User: Which surface does this minibinder cover on its target, a Crp/Fnr family transcriptional regulator?

Target: MEKISVKKGVVLQRKGDINSRVYFVESGLLRSYTIDEKGKEHIYMFGPEGWLVADSCEPNAPCQLFIDAIEDTTINVVSKEDLLKEGPDINALLRRIDTMQTRIIMLMSSNAKERYEHFIKTYPNIIQRVPLKMVASYLGITPEALSRVRHEISQKN

Starting binder: SAAELFREAMRLSEEEKDPKRAAEVAKRFLEALEENPESLKVPYFARYIEKFIKEMEEEARRSQ

The two are predicted to dock like this:
């Protein structure tokens, strides 16, 4: 396992890379995202402290996600080959599939307030660390809709 | 936090050369890791950490 420190804005992985790796975040913040044909970024996930960030592809397959640092970040880098030697914990894999299904259902049918509440539950400590437009991208809503929801919630408290 | 437990386990193993305590802290990290269901690689990383724990426990026995 290799420890690396990177500056804010450093790209760790680009779409199409072979032998993509797994990143454990000790300090800082990563994101993973895609870029569409119009050049627009679509956020897949954030990786705050204690998270693993990676593409799901097999070691020799081209990855689908960019990964970069939103803050100065210290990571531990693990090869997918080393991880795959141990095989998966089946129960943990089932829990992760359920989490992915929940996110898909949210993106299909939840309103902006429900999506924001899901975000705060998932990432309780990063709303003030990222630009609002990145959070809106993650939630599949406009920055304006997200701003309205945040305003409404802050006034009710 | 999970990140703090991970750093401490690595420090105990690599810097202090204390495999018994490194294994103890890594077990706590594994418990904390399982509380993070949104991570993409938890199922494989948990097994990787279990292997690390076994290696540290074996190393600790050889040092006794």
């Amino acid at each position: 396992m290799e420890k690396i420190s990177v500056k804010k804005g450093v790209v760790l992985q680009r779409k199409g890379d072979i032998n993509s790796r797994v990143y454990f975040v000790e300090s800082g913040l990563l994101r993973s995202y895609t870029i569409d044909e119009k050049g627009k970024e679509h956020i897949y996930m954030f990786g705050p402290e204690g998270w693993l960030v990676a593409d799901s592809c097999e070691p020799n397959a081209p990855c689908q996600l960019f990964i970069d640092a939103i803050e100065d970040t210290t990571i531990n880098v693990v090869s997918k080959e080393d991880l795959l030697k141990e095989g998966p914990d089946i129960n943990a894999l089932l829990r992760r599939i359920d989490t992915m299904q929940t996110r898909i259902i949210m993106l299909m049918s939840s309103n902006a307030k429900e999506r924001y509440e899901h975000f705060i539950k998932t990432y309780p400590n990063i709303i003030q660390r990222v630009p609002l437009k990145m959070v809106a991208s993650y939630l599949g809503i406009t920055p304006e809709a997200l701003s309205r929801v945040r305003h409404e919630i802050s006034q009710k408290n | 936090s999970a990140a703090e437990l991970f750093r401490e386990a690595m420090r105990l193993s690599e810097e202090e050369k204390d495999p018994k305590r490194a294994a103890e802290v890594a077990k706590r990290f594994l418990e904390a890791l399982e509380e993070n269901p949104e991570s993409l690689k938890v199922p494989y990383f948990a097994r990787y950490i279990e292997k690390f724990i076994k290696e540290m426990e074996e190393e600790a026995r050889r040092s006794q």

Model: It covers a largely hydrophobic strand surface, including target F24, W51 and L52, along with neighbouring helices and the loop from E86 to D89. The binder meets it mainly through helix 1, helix 3 and the loop leading into helix 3. All structures and binding changes here are computed predictions, not experimental observations.

User: What does F45->R do in binder helix 3?

Model: The design underperforms badly in silico. F45 lies against target M1, F24 and L52, whereas the arginine version cannot be placed reliably. A charge is probably poorly tolerated in this greasy patch.

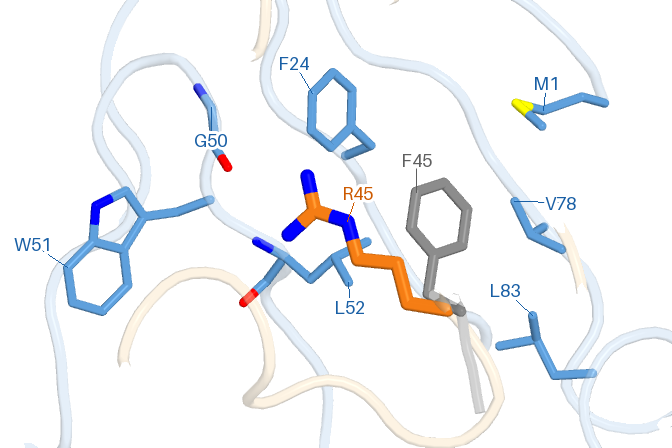
F45->R laid onto the earlier pose near target M1, F24 and L52, with the old side chain gray, the new one orange and target residues blue. In every panel, a dashed line is a polar contact in that particular model; the discussion ignores those that don't recur across predictions.

User: And V42->Y, in the same helix?

Model: The modelled interaction is essentially unchanged. Valine only grazes target L52, while tyrosine reaches V22, K80 and L83. Binder K41 meanwhile trades target V22 and A54 for M45 and W51, so gains and losses may cancel. The starting design remains the parent sequence.

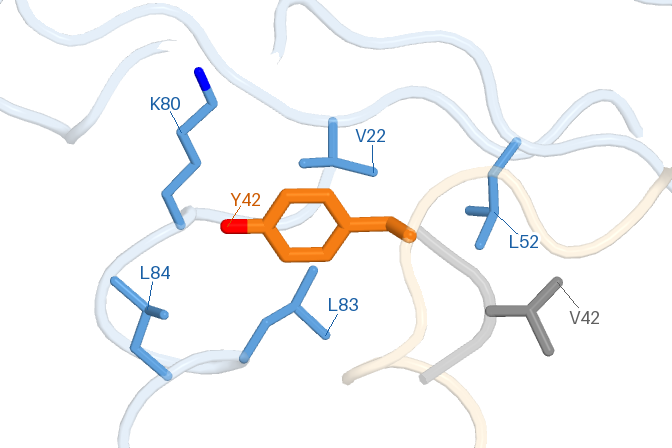
V42->Y with target V22, L52, K80 and L83.

User: What about K41->N/Y44->F, in the binder's loop and helix 3?

Model: This pair is predicted to stabilize the complex and becomes the parent sequence. N41 keeps target V22, gives up L52 and A54, and removes a positive charge near target K80. F44 loses L83 but stays against L84, G87 and P88. Less repulsion or a more hydrophobic ring could help, though their effects cannot be separated.

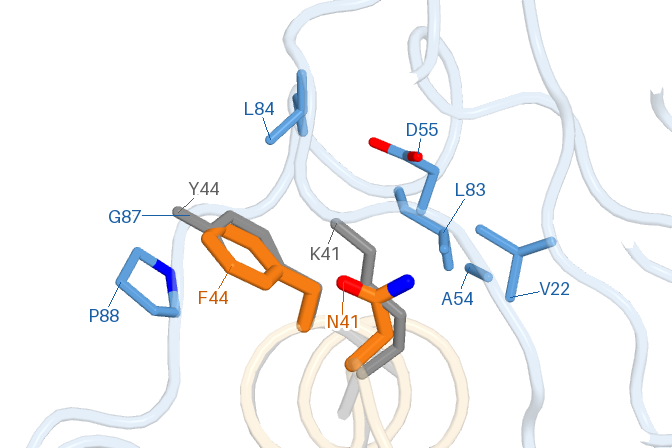
K41->N/Y44->F with target V22, L84, G87 and P88.

User: How does E38->I/F44->I fare, in that same loop and helix?

Model: The modelled interface deteriorates sharply. In the parent sequence, E38 touches target W51, T99 and T122 and has a backbone hydrogen bond to R96, while F44 covers G87 and P88. The double mutant has no dependable placement, so its contacts cannot show which isoleucine is responsible.

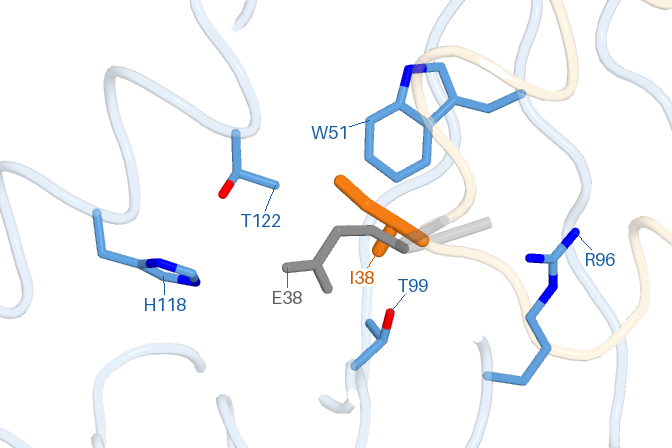
E38->I with target W51, R96, T99 and T122.

User: What if the mutation is E38->N?

Model: It performs about like the parent sequence in silico and is not adopted. Asparagine preserves the contacts with target W51, T99 and T122 and the backbone bond to R96, suggesting that the negative charge is dispensable.

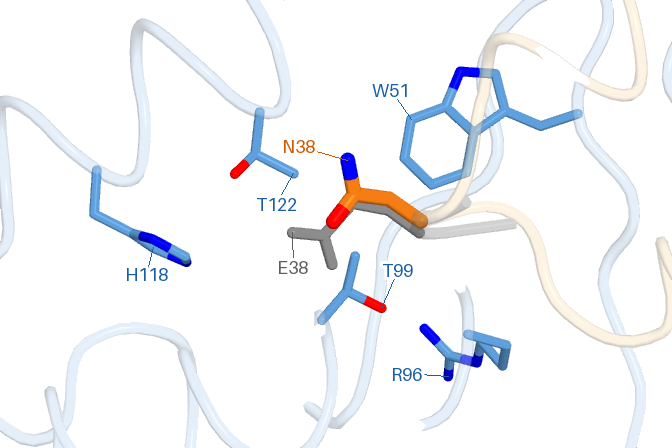
E38->N with target W51, R96, T99 and T122.

User: What happens with A3->N/F45->H, in binder helices 1 and 3?

Model: The modelled interaction gets much weaker, and the binder shifts. N3 hydrogen-bonds to target E49 but leaves E26. H45 bonds to the backbone of G50 and touches W51 and L52, abandoning M1, F24 and L83. Binder R7 also loses its bond to the target E26 backbone. The new polar contacts apparently cannot replace the original fit, although either mutation could drive the shift.

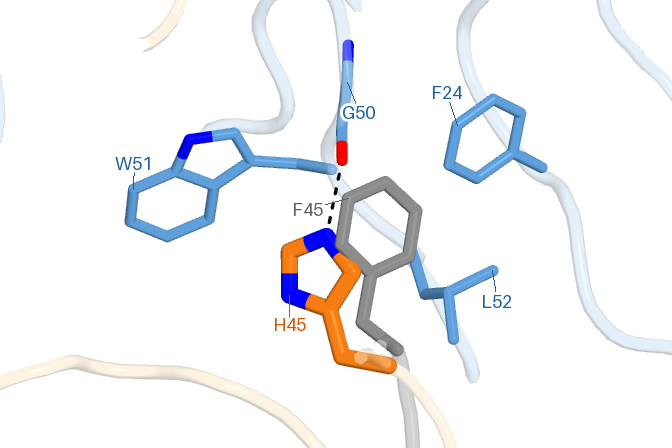
F45->H near target F24, G50, W51 and L52, with the old binder laid onto the new pose.

User: And F44->I on its own?

Model: It underperforms in silico. Isoleucine retains target L84 and P88 and adds L83, but loses G87. A flat ring may lie against this glycine-proline stretch better than a branched side chain. The decline is smaller than with E38->I/F44->I, which suggests that E38->I adds its own cost.

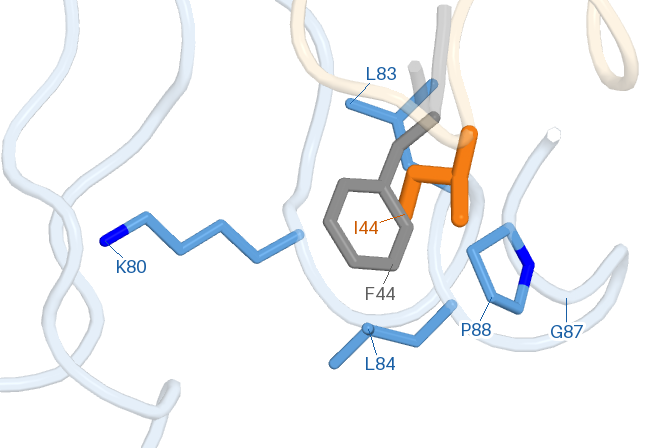
F44->I with target L83, L84, G87 and P88.

User: What does P43->I/F45->R do to helix 3?

Model: It is predicted to destabilize the complex severely, and no credible binding position emerges. Binder P43 normally sits against target A92 and L93, with a backbone hydrogen bond to D89. Since F45->R alone is similarly disruptive, this says little about replacing the proline.

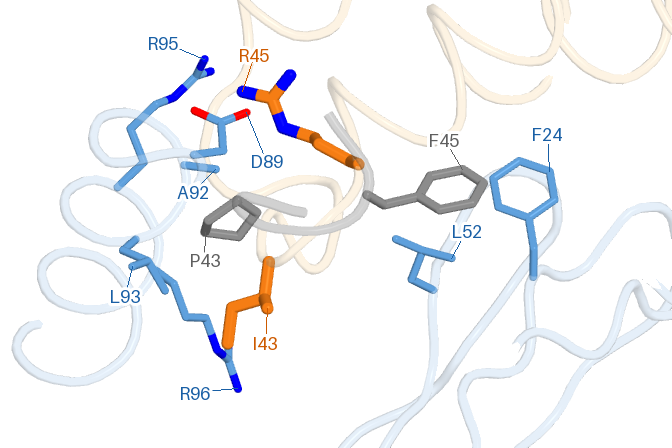
P43->I/F45->R with target F24, L52, D89, A92 and L93.

User: How about R7->N/F45->W, in helices 1 and 3?

Model: The modelled interface deteriorates greatly. N7 still touches target E26, but exchanges arginine's hydrogen bond to that backbone for one to target K3. W45 keeps F24, L52 and L83, gaining V78 and losing M1. Binder F6 also leaves target E26. Both regions change, so this pair alone cannot assign the loss.

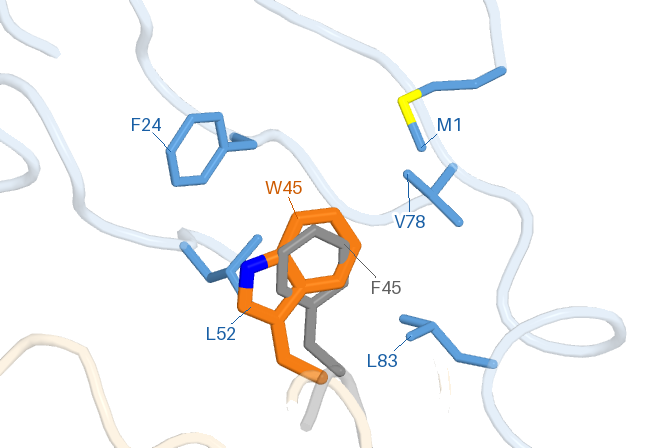
F45->W with target M1, F24, L52, V78 and L83.

User: What about A3->M in helix 1?

Model: This design underperforms by a wide margin in silico. Alanine sits against target E26 and E49, while methionine leaves E49 and reaches F24 and G50. Binder F6 loses target E26, and binder R7 loses its hydrogen bond there. The longer side chain probably keeps helix 1 from settling closely.

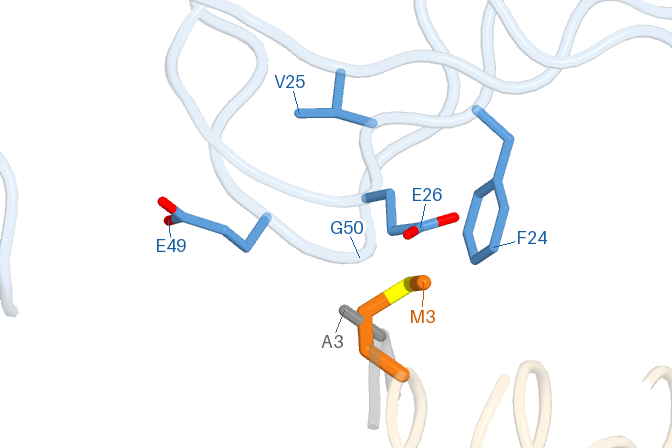
A3->M with target F24, E26, E49 and G50.

User: And F45->S?

Model: A large destabilization of the complex is predicted, with the binder's position left uncertain. Serine is small and polar, so it probably leaves the space between target M1, F24, L52 and L83 unfilled.

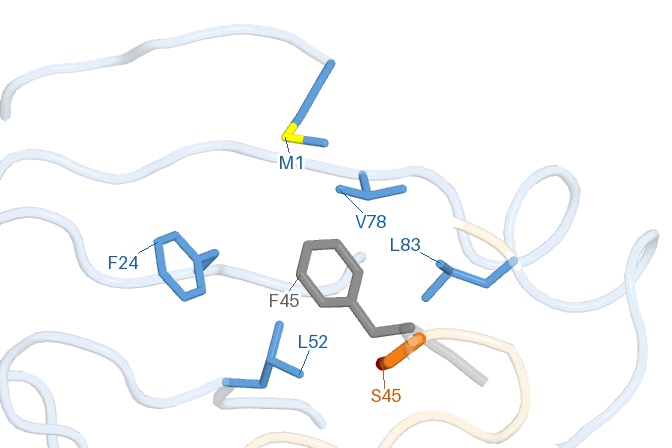
F45->S laid onto the earlier pose near target M1, F24, L52 and L83.

User: How does F45->W do by itself?

Model: The modelled interaction gets weaker. Tryptophan again swaps target M1 for V78, and binder N36 and E38 lose target W51, with E38 also losing its backbone bond to R96. The larger ring may nudge the loop out of place. Because R7->N/F45->W fares worse still, R7 probably contributes too.

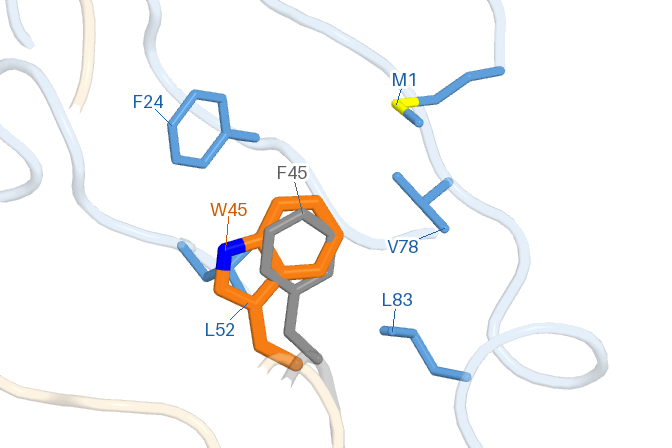
F45->W with target M1, F24, L52, V78 and L83.

User: What does S1->G do at the binder's N-terminus?

Model: The modelled interface is effectively unchanged, so the parent sequence stays. Neither residue makes a lasting contact with the target.

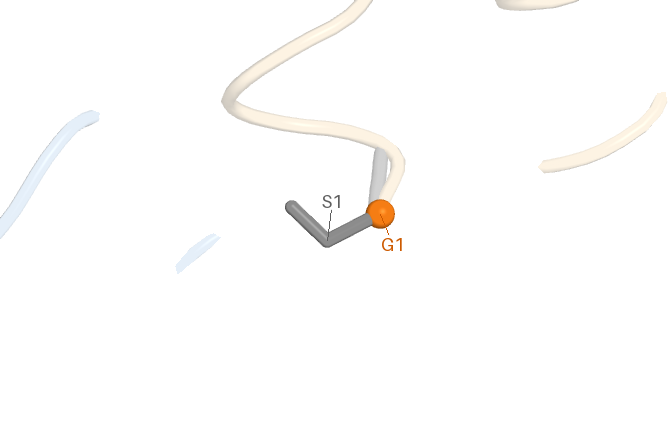
S1->G, with no target residue close enough to draw.

User: And F6->M/R47->Q, in helices 1 and 3?

Model: Together they make the modelled interaction far weaker. M6 retains target M1 and F24 but loses E26 and N76. Q47 touches only D89, giving up arginine's contacts with E86 and P88 and its hydrogen bond to the P88 backbone. Losing the broad ring, the positive charge beside an acidic loop, or both could explain this.

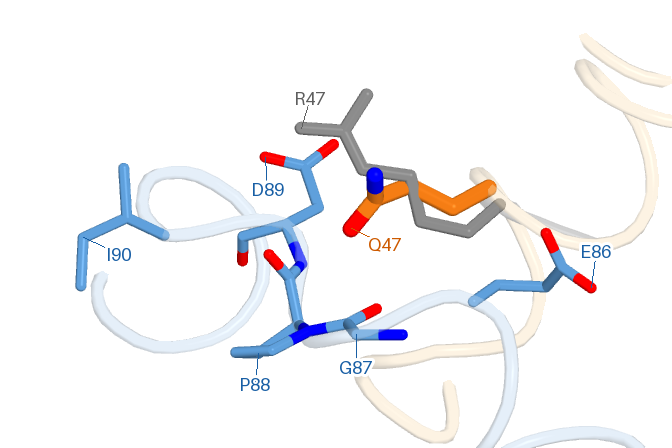
R47->Q with target E86, P88 and D89.

User: What about L40->F in the binder's loop?

Model: It comes out roughly level in silico and is not carried forward. Leucine touches target M45, A54 and D55, whereas phenylalanine meets L52 and A92. Binder E38 and S39 lose their hydrogen bonds to target R96 and L52, which may offset the new packing.

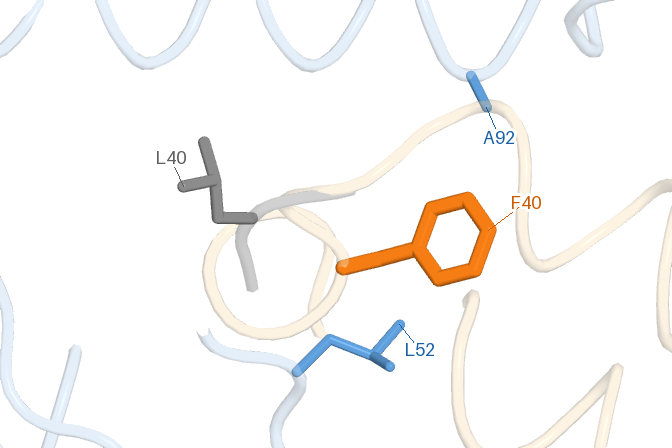
L40->F near target L52 and A92, with the old binder laid onto the new pose.

User: How does E34->Y fare in binder helix 2?

Model: The modelled interface improves, and this becomes the parent sequence. Glutamate places a negative charge near target D89. Tyrosine instead hydrogen-bonds to D89 and rests against it and A92, plausibly turning a repulsion into an attraction.

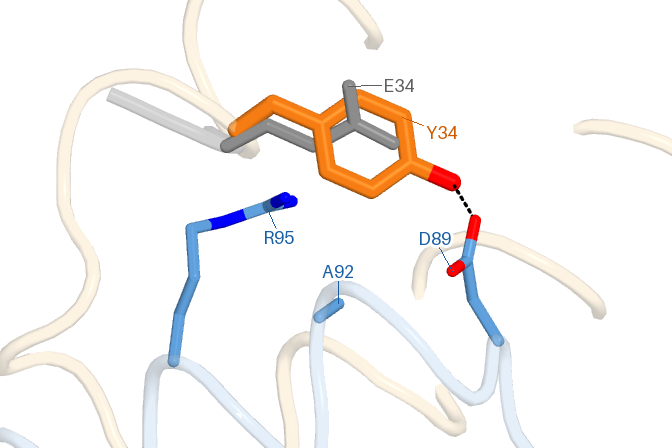
E34->Y with target D89, A92 and R95.

User: What about L40->Q?

Model: It outperforms the parent sequence in silico and is kept. Glutamine retains target M45, A54 and the backbone bond with L52, trades D55 for V53, and adds a hydrogen bond to R96. Binder P37 also gains a backbone bond to target R96. A polar tip probably suits this spot, where extra hydrophobic bulk brings no predicted gain.

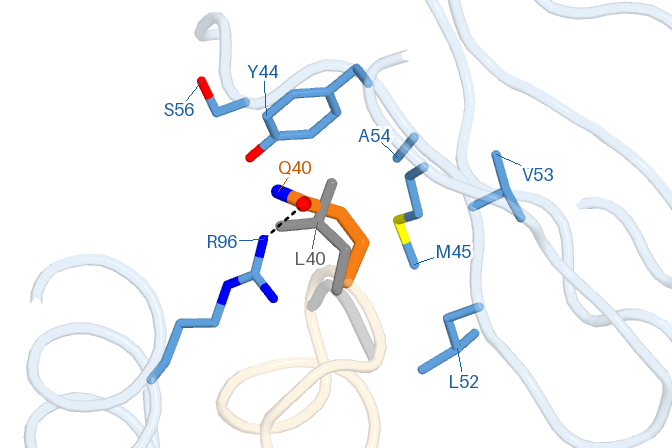
L40->Q with target M45, L52, V53, A54 and R96.

User: Which design is best overall?

Model: The one carrying E34->Y/L40->Q/K41->N/Y44->F. It far outperforms the start in silico, and its interface is predicted with confidence.

Final binder: SAAELFREAMRLSEEEKDPKRAAEVAKRFLEALYENPESQNVPFFARYIEKFIKEMEEEARRSQ

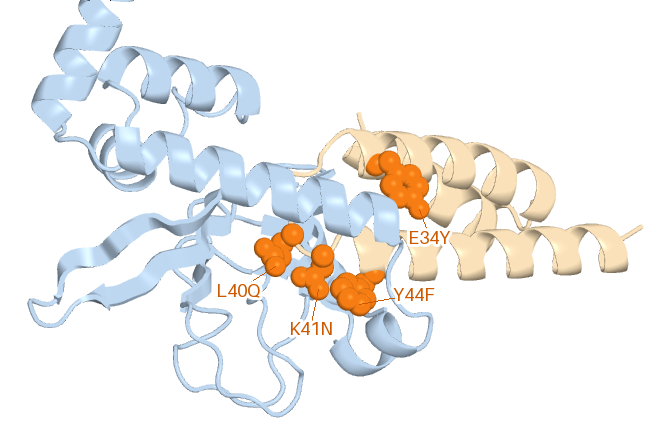
The final complex, with the target pale blue, the binder pale orange and side chains that differ from the start as orange spheres.

User: So what does this target want from a binder?

Model: The predictions favor an aromatic centre with polar contacts around it. Binder position 45 suits phenylalanine, which fits against target M1, F24 and L52; arginine, serine and the larger tryptophan all underperform there. Position 44 prefers a flat ring over target G87 and P88.

Around that centre, they favor tyrosine at binder 34 to meet target D89, and glutamine at 40 to reach target R96. Binder 38 accepts glutamate or asparagine, and neutral N41 avoids a like charge near target K80, though its benefit is not isolated.

Alanine is favored at binder 3, apparently letting R7 reach the target E26 backbone. Binder F6, P43 and R47 are sensible to keep, though they are only changed in pairs. The predictions argue against bulk at position 3, isoleucine in place of the ring at 44, an acidic residue at 34, and charged or small polar side chains at 45.